# Shaping a nanobody to ribosomal protein uL22

How does a binder grip a surface that mixes oily side chains with threonines and lysines? It has to cover nonpolar carbon without leaving polar groups stranded away from water. That is the problem at this site on the large ribosomal subunit protein uL22 from Candidatus Woykebacteria, and the binder is a nanobody of 114 residues. All structures and binding outcomes here are computational predictions, and none comes from an assay.

Target sequence: MEIVSSNKYIRISPRKVRLLSKKLENLPVGVAVTTLRFMPQKAAIPLIKVIKAATSDAEHNFKRDSQKLVIKKIEVNEGPTLKRSIPRSRGMSHPILKRTTHIKVTLTD

Starting nanobody: QVQLVESGGGLVQAEGSLRLSCLVSGDIPRGYILGWYRQAPGKQREFVARILLFDIRDYADSVRGRFTISKDNSKKTLYLQMGSLQPEDTAVYYCRLESPNTYWGQGTQVTVSS

A model of the two together, with the target as the first chain:
């Protein structure tokens, strides 16, 4: 059985999320979440959130044992790029690009 | 099944050192956390140290700086190097593997005399 959860519009670039997420595939949910809490990368936070959401969904809506759940895959897709401007003299602006990311996790037992 | 066998316990004087070993055998899962816990008489079993995924090490505050956890994957052995031992460190020390089930060893007694 597969349980899916998403976390969208994350203000972290897809590359930074993928560096972490690819290490987590095929690992038990419990050990993955525990390990992520000790990682310094900001990308760990949204990964914990989406994995815990899927785990809670599996337990409460599908009556699955969370101890048997494994991360089947984590899909990391580019979300909208947000443009910000910093005011400069003479009305000129300097654009700043803010990458966003959508994360979709699939758990299985 | 996973089996865990601790060794290396014994009696040591305060300020002394010991190294505990835990041999891991059986059907070891792909992802796991290995660690040491201890239980003194009349107390609850407490966390000592663990190696998380990606070789991340975590220590209880009471042992940080005195104990060092390590592992040798080729020998399938977890180690706990215990230094600056105090009588308060007296306990049965247990090896633990978590993934997804939890496995415990039989324990090894460490006694620190004053």
């Amino acid at each position: 059985m597969e349980i899916v959860s998403s976390n969208k519009y994350i203000r972290i670039s897809p590359r930074k999320v993928r560096l972490l997420s690819k290490k987590l595939e095929n690992l038990p949910v419990g050990v993955a979440v525990t390990t992520l809490r000790f990682m310094p990368q900001k990308a760990a936070i949204p990964l914990i959130k989406v994995i815990k959401a899927a785990t809670s969904d599996a337990e409460h809506n599908f009556k699955r044992d969370s101890q048997k759940l494994v991360i089947k895959k984590i899909e990391v897709n580019e979300g909208p790029t947000l443009k910000r401007s910093i005011p400069r003299s003479r009305g000129m602006s300097h654009p700043i690009l803010k990458r966003t990311t959508h994360i979709k996790v699939t758990l299985t037992d | 099944q996973v089996q865990l066998v601790e060794s290396g316990g014994g009696l040591v004087q305060a300020e002394g050192s010991l190294r505990l070993s835990c041999l891991v055998s059986g059907d070891i899962p792909r992802g796991y956390i290995l660690g040491w816990y201890r239980q003194a008489p009349g107390k609850q079993r407490e966390f000592v140290a663990r190696i998380l995924l990606f070789d991340i090490r975590d220590y209880a505050d009471s042992v940080r700086g005195r104990f060092t956890i390590s592992k040798d994957n080729s020998k399938k052995t977890l180690y706990l190097q215990m230094g600056s031992l105090q009588p308060e460190d007296t306990a049965v020390y247990y090896c633990r593997l978590e993934s997804p089930n939890t496995y415990w060893g039989q324990g090894t007694q460490v006694t620190v005399s004053s």

Residues are numbered sequentially along each chain, without an antibody numbering scheme. Each mutant is built on and compared with the template, the best design so far.

## The CDR1 and CDR2 face

Binder Leu34 makes no lasting contact, while Leu53 rests on target Val31 and Thr35 and hydrogen-bonds to Thr35 through its backbone. How would you describe the impact of L34I/L53M on binding?

Positive, by prediction, and this mutant becomes the template. Met53 keeps those contacts and adds target Leu27, while Ile34 stays out of contact. Binder Ile56 now meets target Phe38, and binder Pro100 meets target Pro28. Methionine's longer reach may help, but neither mutation is tried alone.

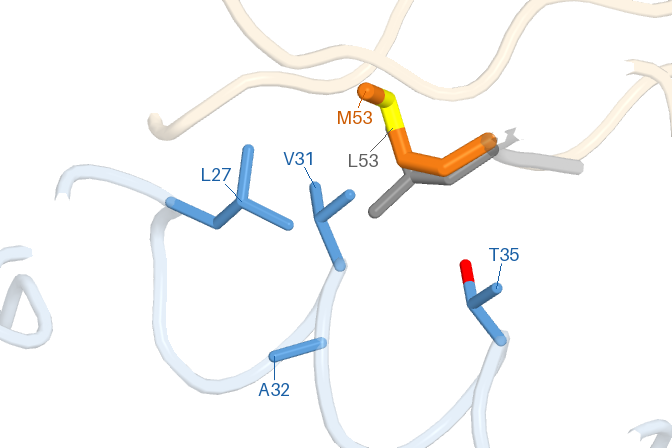
L53M beside target Leu27, Val31, Ala32 and Thr35, with the old side chain gray, the new one orange and target residues blue. Throughout, dashed lines are the polar contacts of just the one model drawn; some don't hold up in repeat predictions, and the text doesn't count them.

Binder Leu52 lies against target Thr35 and Phe38. What does L52S do to binding?

It severely impairs predicted binding, and no reliable pose emerges. A small, polar serine probably cannot replace leucine's hydrophobic cover over the threonine methyl group and the aromatic ring.

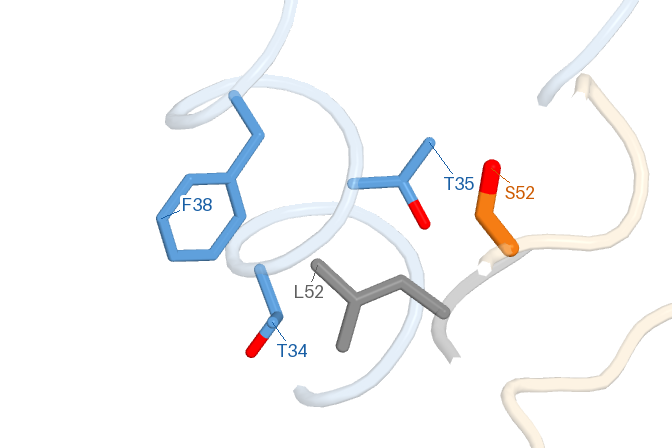
L52S with target Thr34, Thr35 and Phe38.

Binder Ile33 covers target Val31 and Thr34. What does I33S do to affinity?

It lowers predicted affinity sharply. Ser33 retains only Val31, and the nanobody shifts. Some contacts form elsewhere, but binder Met53 loses Val31 and its hydrogen bond to Thr35, and binder Pro100 leaves target Pro28. Isoleucine's bulk seems to hold the whole face in register.

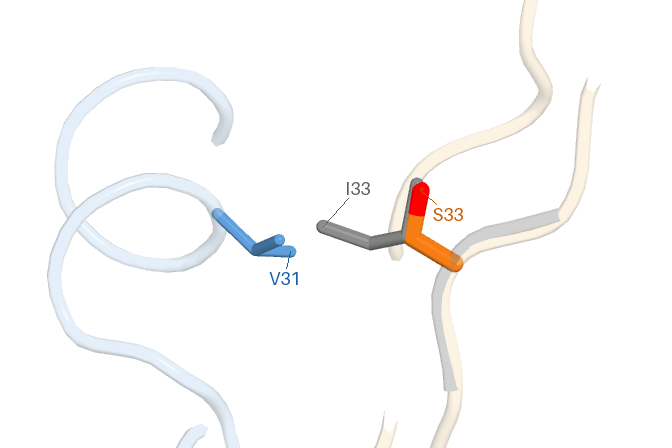
I33S near target Val31, with the old binder laid onto the new pose.

Binder Arg50 only grazes target Thr34 and Phe38, while Leu52 sits on Thr35 and Phe38. How does R50T/L52I look for binding?

Very poor in the prediction, with no dependable docking. Isoleucine is as oily as leucine but branches nearer the backbone, so shape may matter. Losing Arg50 could equally be responsible.

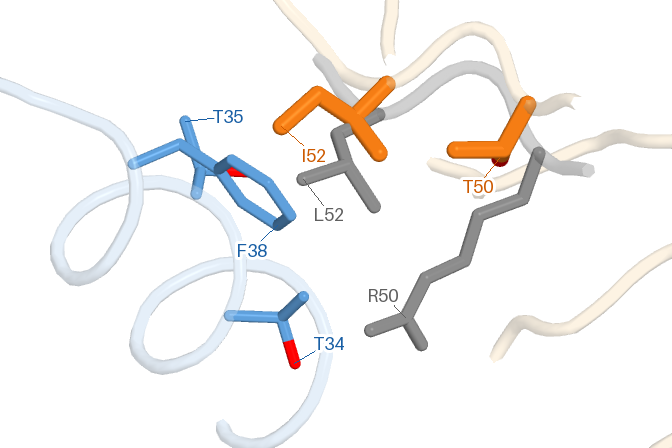
R50T/L52I with target Thr34, Thr35 and Phe38.

## CDR3 and the edges of CDR2

Binder Ser99 brushes target Pro28 and Val31. Would S99N be a stronger or a weaker candidate?

Weaker, the prediction suggests. Asn99 presses on Pro28, but binder Leu52 loses target Thr35. The larger side chain may nudge CDR2 out of its seat.

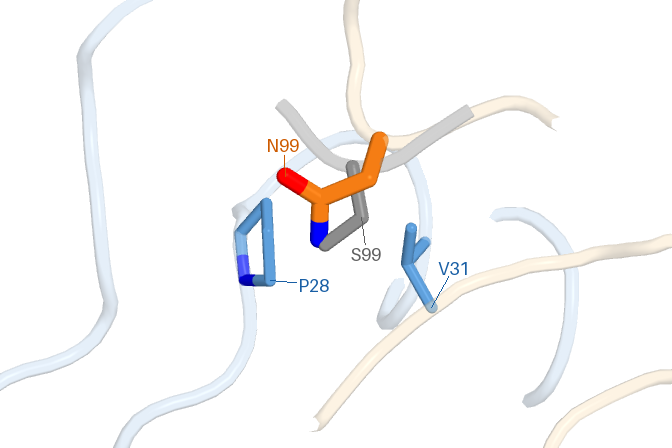
S99N beside target Pro28 and Val31.

Binder Arg50 skims target Thr34 and Phe38, and binder Phe54 nestles against target Lys23, Thr35 and Met39. What is the impact of R50H/F54E on binding?

Strongly negative, as computed, and the pose becomes uncertain. Glutamate might seem a partner for Lys23, but it would also put a charge against Met39 and remove the ring. The contribution of His50 cannot be separated.

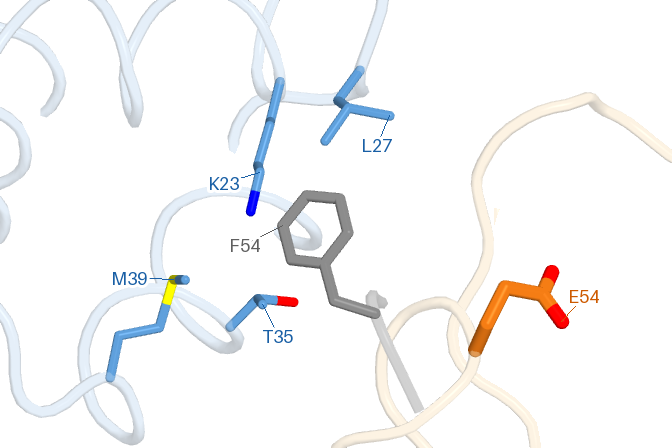
F54E near target Lys23, Leu27, Thr35 and Met39, with the mutant laid onto the earlier pose.

Binder Pro100 touches target Pro28. What does P100Y do to binding?

It enhances predicted binding, and the template now carries Tyr100. The tyrosine keeps Pro28 and reaches target Val70, while binder Asn101 gains a hydrogen bond to target Lys68. A longer side chain and a backbone freed from proline's ring could both help CDR3 settle.

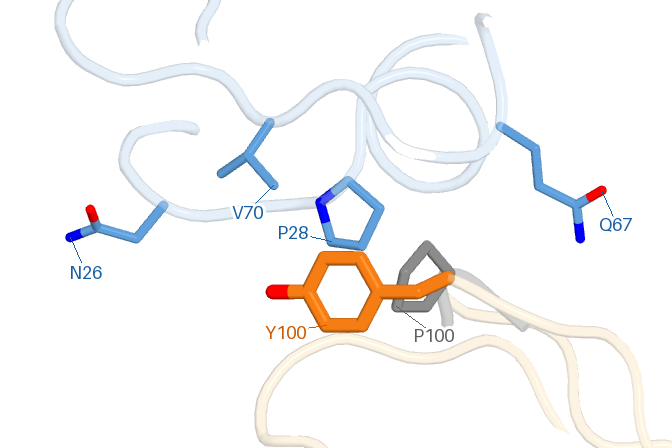
P100Y among target Asn26, Pro28, Gln67 and Val70.

Binder Arg57 has no persistent contact with the target. What does R57K do to affinity?

It leaves predicted affinity about the same, so the template keeps arginine. Lys57 also stays clear of the target, as seems reasonable for a swap that preserves the charge.

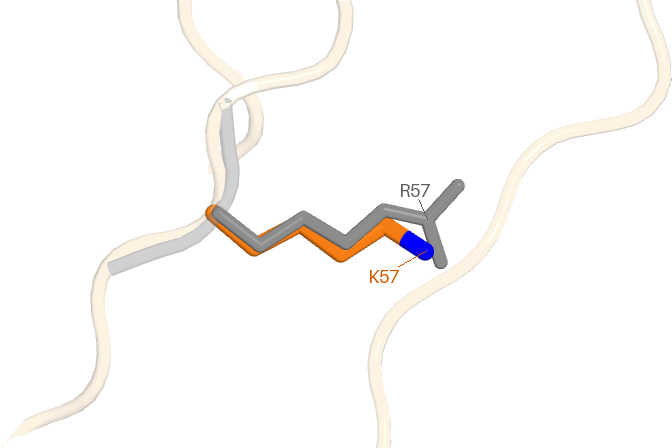
R57K, with no target residue close enough to be drawn.

## Around target Lys23

Binder Phe54 lies against target Lys23, Thr35 and Met39. How does F54W look for binding?

Unremarkable, with predicted binding essentially unchanged, and Phe54 stays. Tryptophan keeps these partners and adds target Leu24. There appears to be room for a larger ring, but no clear reward.

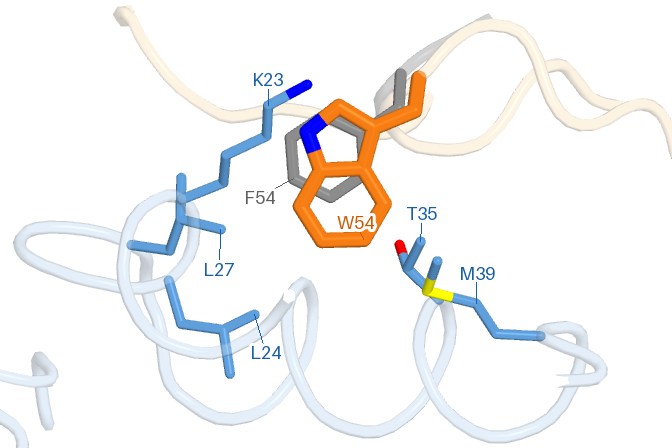
F54W with target Lys23, Leu24, Leu27, Thr35 and Met39.

Alongside Phe54's contacts with target Lys23, Thr35 and Met39, binder Asp58 leans on target Phe38. Would F54D/D58V be a stronger or a weaker candidate?

Far weaker by prediction, with no convincing pose. As with glutamate, an acid may be a poor substitute for the ring, though Val58 could share the blame.

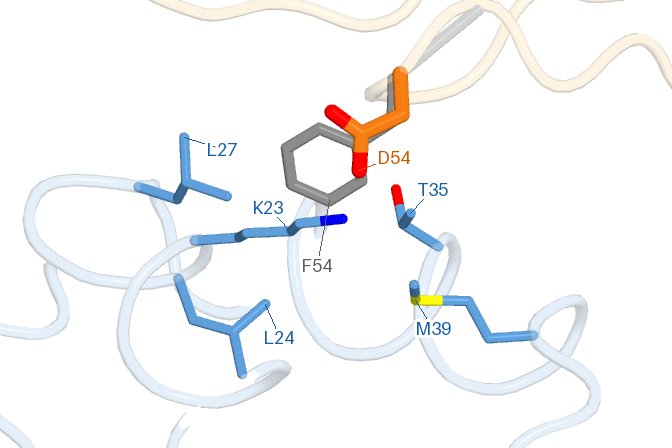
F54D near target Lys23, Leu24, Leu27, Thr35 and Met39, with the mutant laid onto the earlier pose.

Valine offers a smaller nonpolar side chain where binder Phe54 meets target Lys23, Thr35 and Met39. How would you describe the impact of F54V?

Very negative for modelled binding. Val54 still touches Lys23 and Met39 but misses Thr35. Binder Leu52 also loses Thr35, and binder Asn101 loses its bond to target Lys68. Since tryptophan is tolerated, the position seems to need breadth as well as oiliness.

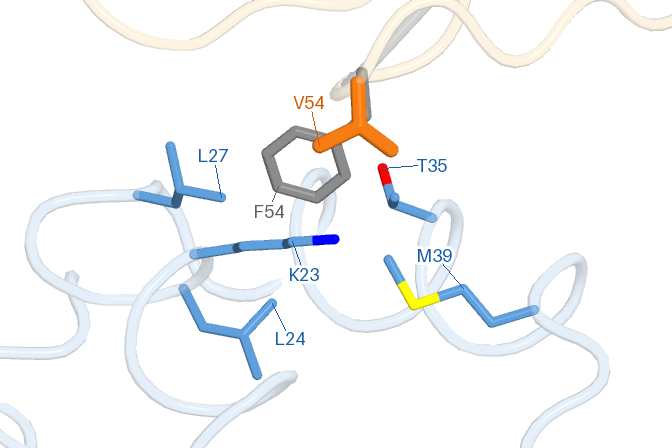
F54V with target Lys23, Leu24, Leu27, Thr35 and Met39.

Binder Gly31 makes only glancing contact with target Leu27, Pro28 and Val31. What does G31N do to binding?

It leaves predicted binding roughly unchanged and is not kept. Asn31 hydrogen-bonds to the backbone of target Lys22 and Glu25 and lies against Lys23 and Leu27. The pose moves, bringing other new contacts, but binder Ile33, Leu52 and Met53 lose target Thr34, Thr35 and Val31, respectively. Gains and losses apparently cancel.

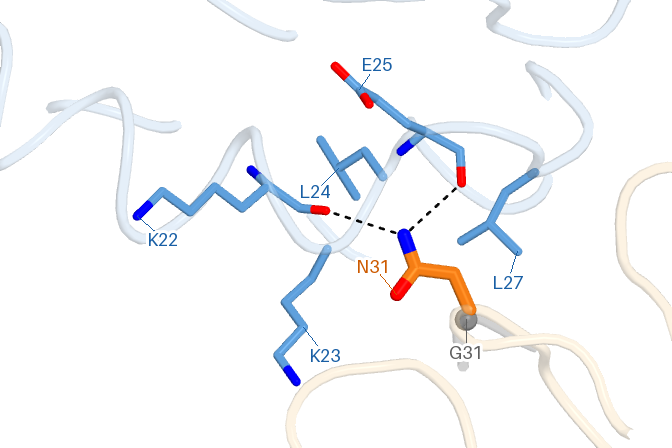
G31N with target Lys22, Lys23, Glu25 and Leu27, with the old binder laid onto the new pose.

## The CDR3 tip and the Phe38 flank

Binder Tyr100 spans target Pro28 and Val70. What does Y100R do to affinity?

It raises predicted affinity, and Arg100 enters the template. Arginine keeps both contacts and adds hydrogen bonding with target Lys68, involving the backbone of each residue. It probably suits this spot by pairing a carbon stem for packing with a polar tip.

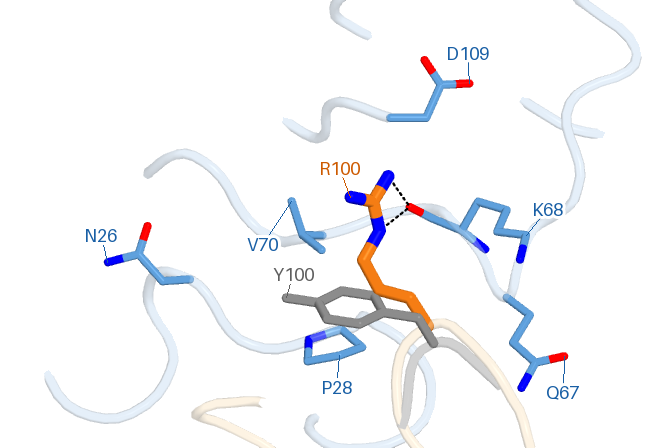
Y100R among target Pro28, Gln67, Lys68, Val70 and Asp109.

Binder Ser99 skims target Pro28, Val31 and Gln67, while binder Arg100 rests on Pro28 and Val70 and bonds to Lys68. How does S99D/R100P look for binding?

Poor, as predicted binding deteriorates greatly. Asp99 makes little contact, and Pro100 retains only Pro28. Hydrogen bonds also vanish from binder Asn101 to target Lys68 and from binder Thr102 to target Gln67. Restoring proline likely undoes the earlier gains, and aspartate may add to the cost.

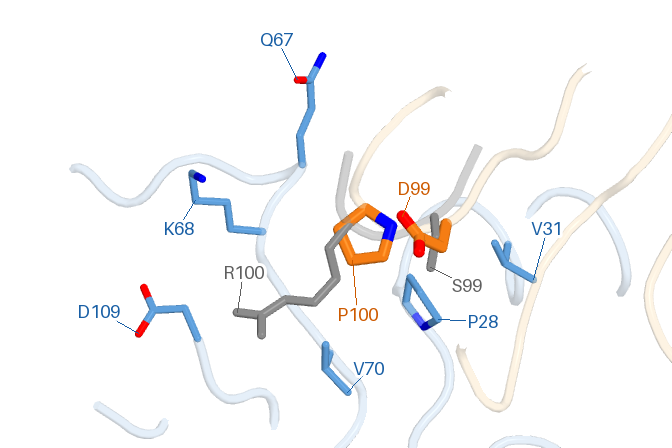
S99D/R100P with target Pro28, Val31, Gln67, Lys68 and Val70.

Binder Asp58 sits against target Phe38. Would D58Y be a stronger or a weaker candidate?

Weaker, according to the prediction. Tyr58 still touches Phe38, but binder Ile56 no longer does. The new ring may simply crowd out a useful neighbor.

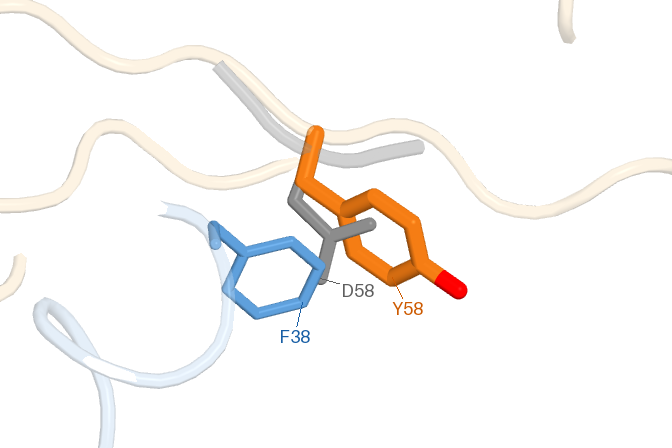
D58Y beside target Phe38.

Binder Arg100 covers target Pro28 and Val70 and hydrogen-bonds with Lys68. What is the impact of R100Q on binding?

Negligible, by prediction, so arginine remains. Gln100 preserves the packing and hydrogen bonds and also lies against Lys68. Reach and hydrogen bonding therefore seem to matter more than positive charge.

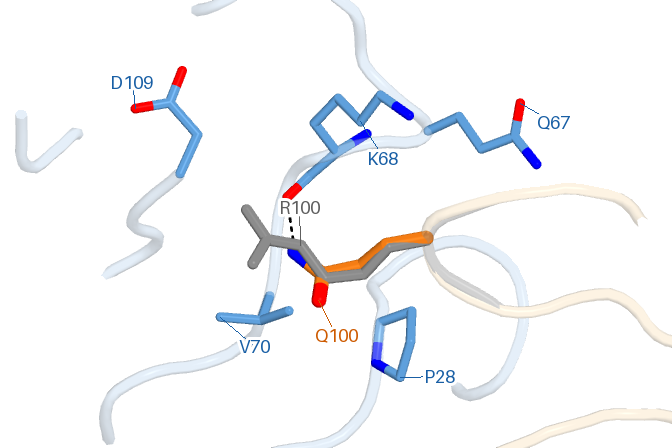
R100Q among target Pro28, Gln67, Lys68, Val70 and Asp109.

## The helical face and the Pro28 loop

Binder Leu52 bridges target Thr35 and Phe38. What does L52G do to binding?

It drastically impairs predicted binding, leaving no trustworthy pose. Together with the serine mutant, this suggests that leucine's nonpolar bulk anchors the interface.

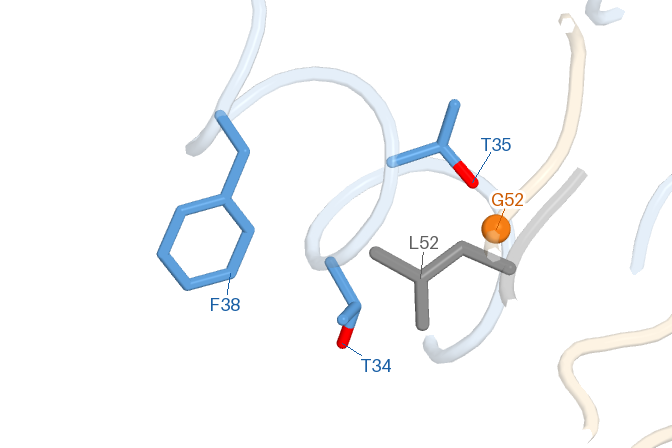
L52G with target Thr34, Thr35 and Phe38.

Binder Gly31 sits just within reach of target Leu27, Pro28 and Val31. What does G31L do to affinity?

It lowers predicted affinity steeply, although Leu31 meets target Asn26 and Leu27. The contacts alone do not explain this. Perhaps any side chain here carries a cost, which asparagine repays through hydrogen bonds and leucine cannot.

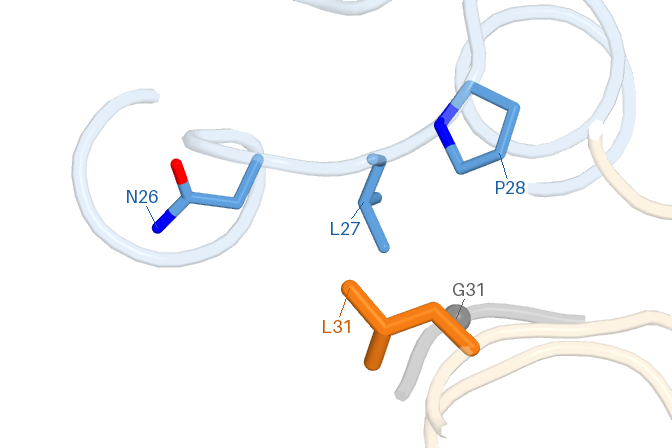
G31L beside target Asn26, Leu27 and Pro28.

Binder Met53 covers target Leu27, Val31 and Thr35, with a backbone bond to Thr35, and binder Arg100 engages target Pro28, Lys68 and Val70. How does M53S/R100L look for binding?

Very poor, as modelled. Ser53 keeps Thr35 and the bond but loses Leu27 and Val31. Leu100 touches Pro28, Lys68 and Val70 without hydrogen bonding, and binder Thr102 loses its bond to target Gln67. Either mutation could account for the decline.

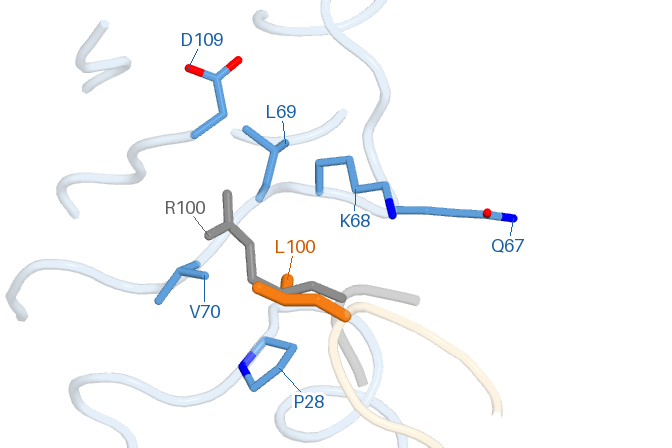
R100L among target Pro28, Gln67, Lys68, Leu69 and Val70.

## The whole interface

The best design is the template that emerges from Y100R. It differs from the start by L34I/L53M/P100R and is predicted to bind far better, with a confidently modelled interface.

Final nanobody: QVQLVESGGGLVQAEGSLRLSCLVSGDIPRGYIIGWYRQAPGKQREFVARILMFDIRDYADSVRGRFTISKDNSKKTLYLQMGSLQPEDTAVYYCRLESRNTYWGQGTQVTVSS

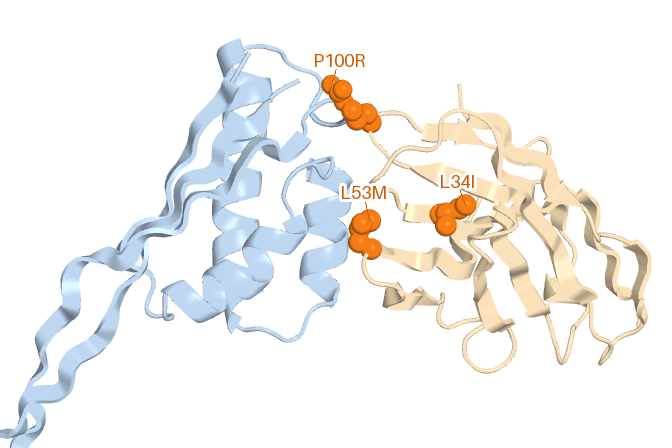
The final complex, with the target pale blue, the binder pale orange and the side chains that differ from the start as orange spheres.

What does this target want from a binder? The predictions favor substantial nonpolar side chains over its helical face. Binder Ile33 covers target Val31 and Thr34, and binder Leu52 covers target Thr35 and Phe38. Binder Met53 extends to target Leu27 while its backbone bonds to Thr35. Position 54 does best with a broad ring, phenylalanine or tryptophan, against target Lys23, Thr35 and Met39.

At binder position 100, they favor a long polar side chain, arginine or glutamine, that packs against target Pro28 and Val70 and hydrogen-bonds with Lys68. Binder Asn101 and Thr102 support it with bonds to target Lys68 and Gln67.

They argue against shrinking binder residues 33, 52 or 54, or returning proline to 100. Acids at 54 also fare badly, though only tried alongside other mutations. Extra bulk is no sure gain either: leucine at 31, asparagine at 99 and tyrosine at 58 all touch the target yet lower predicted binding.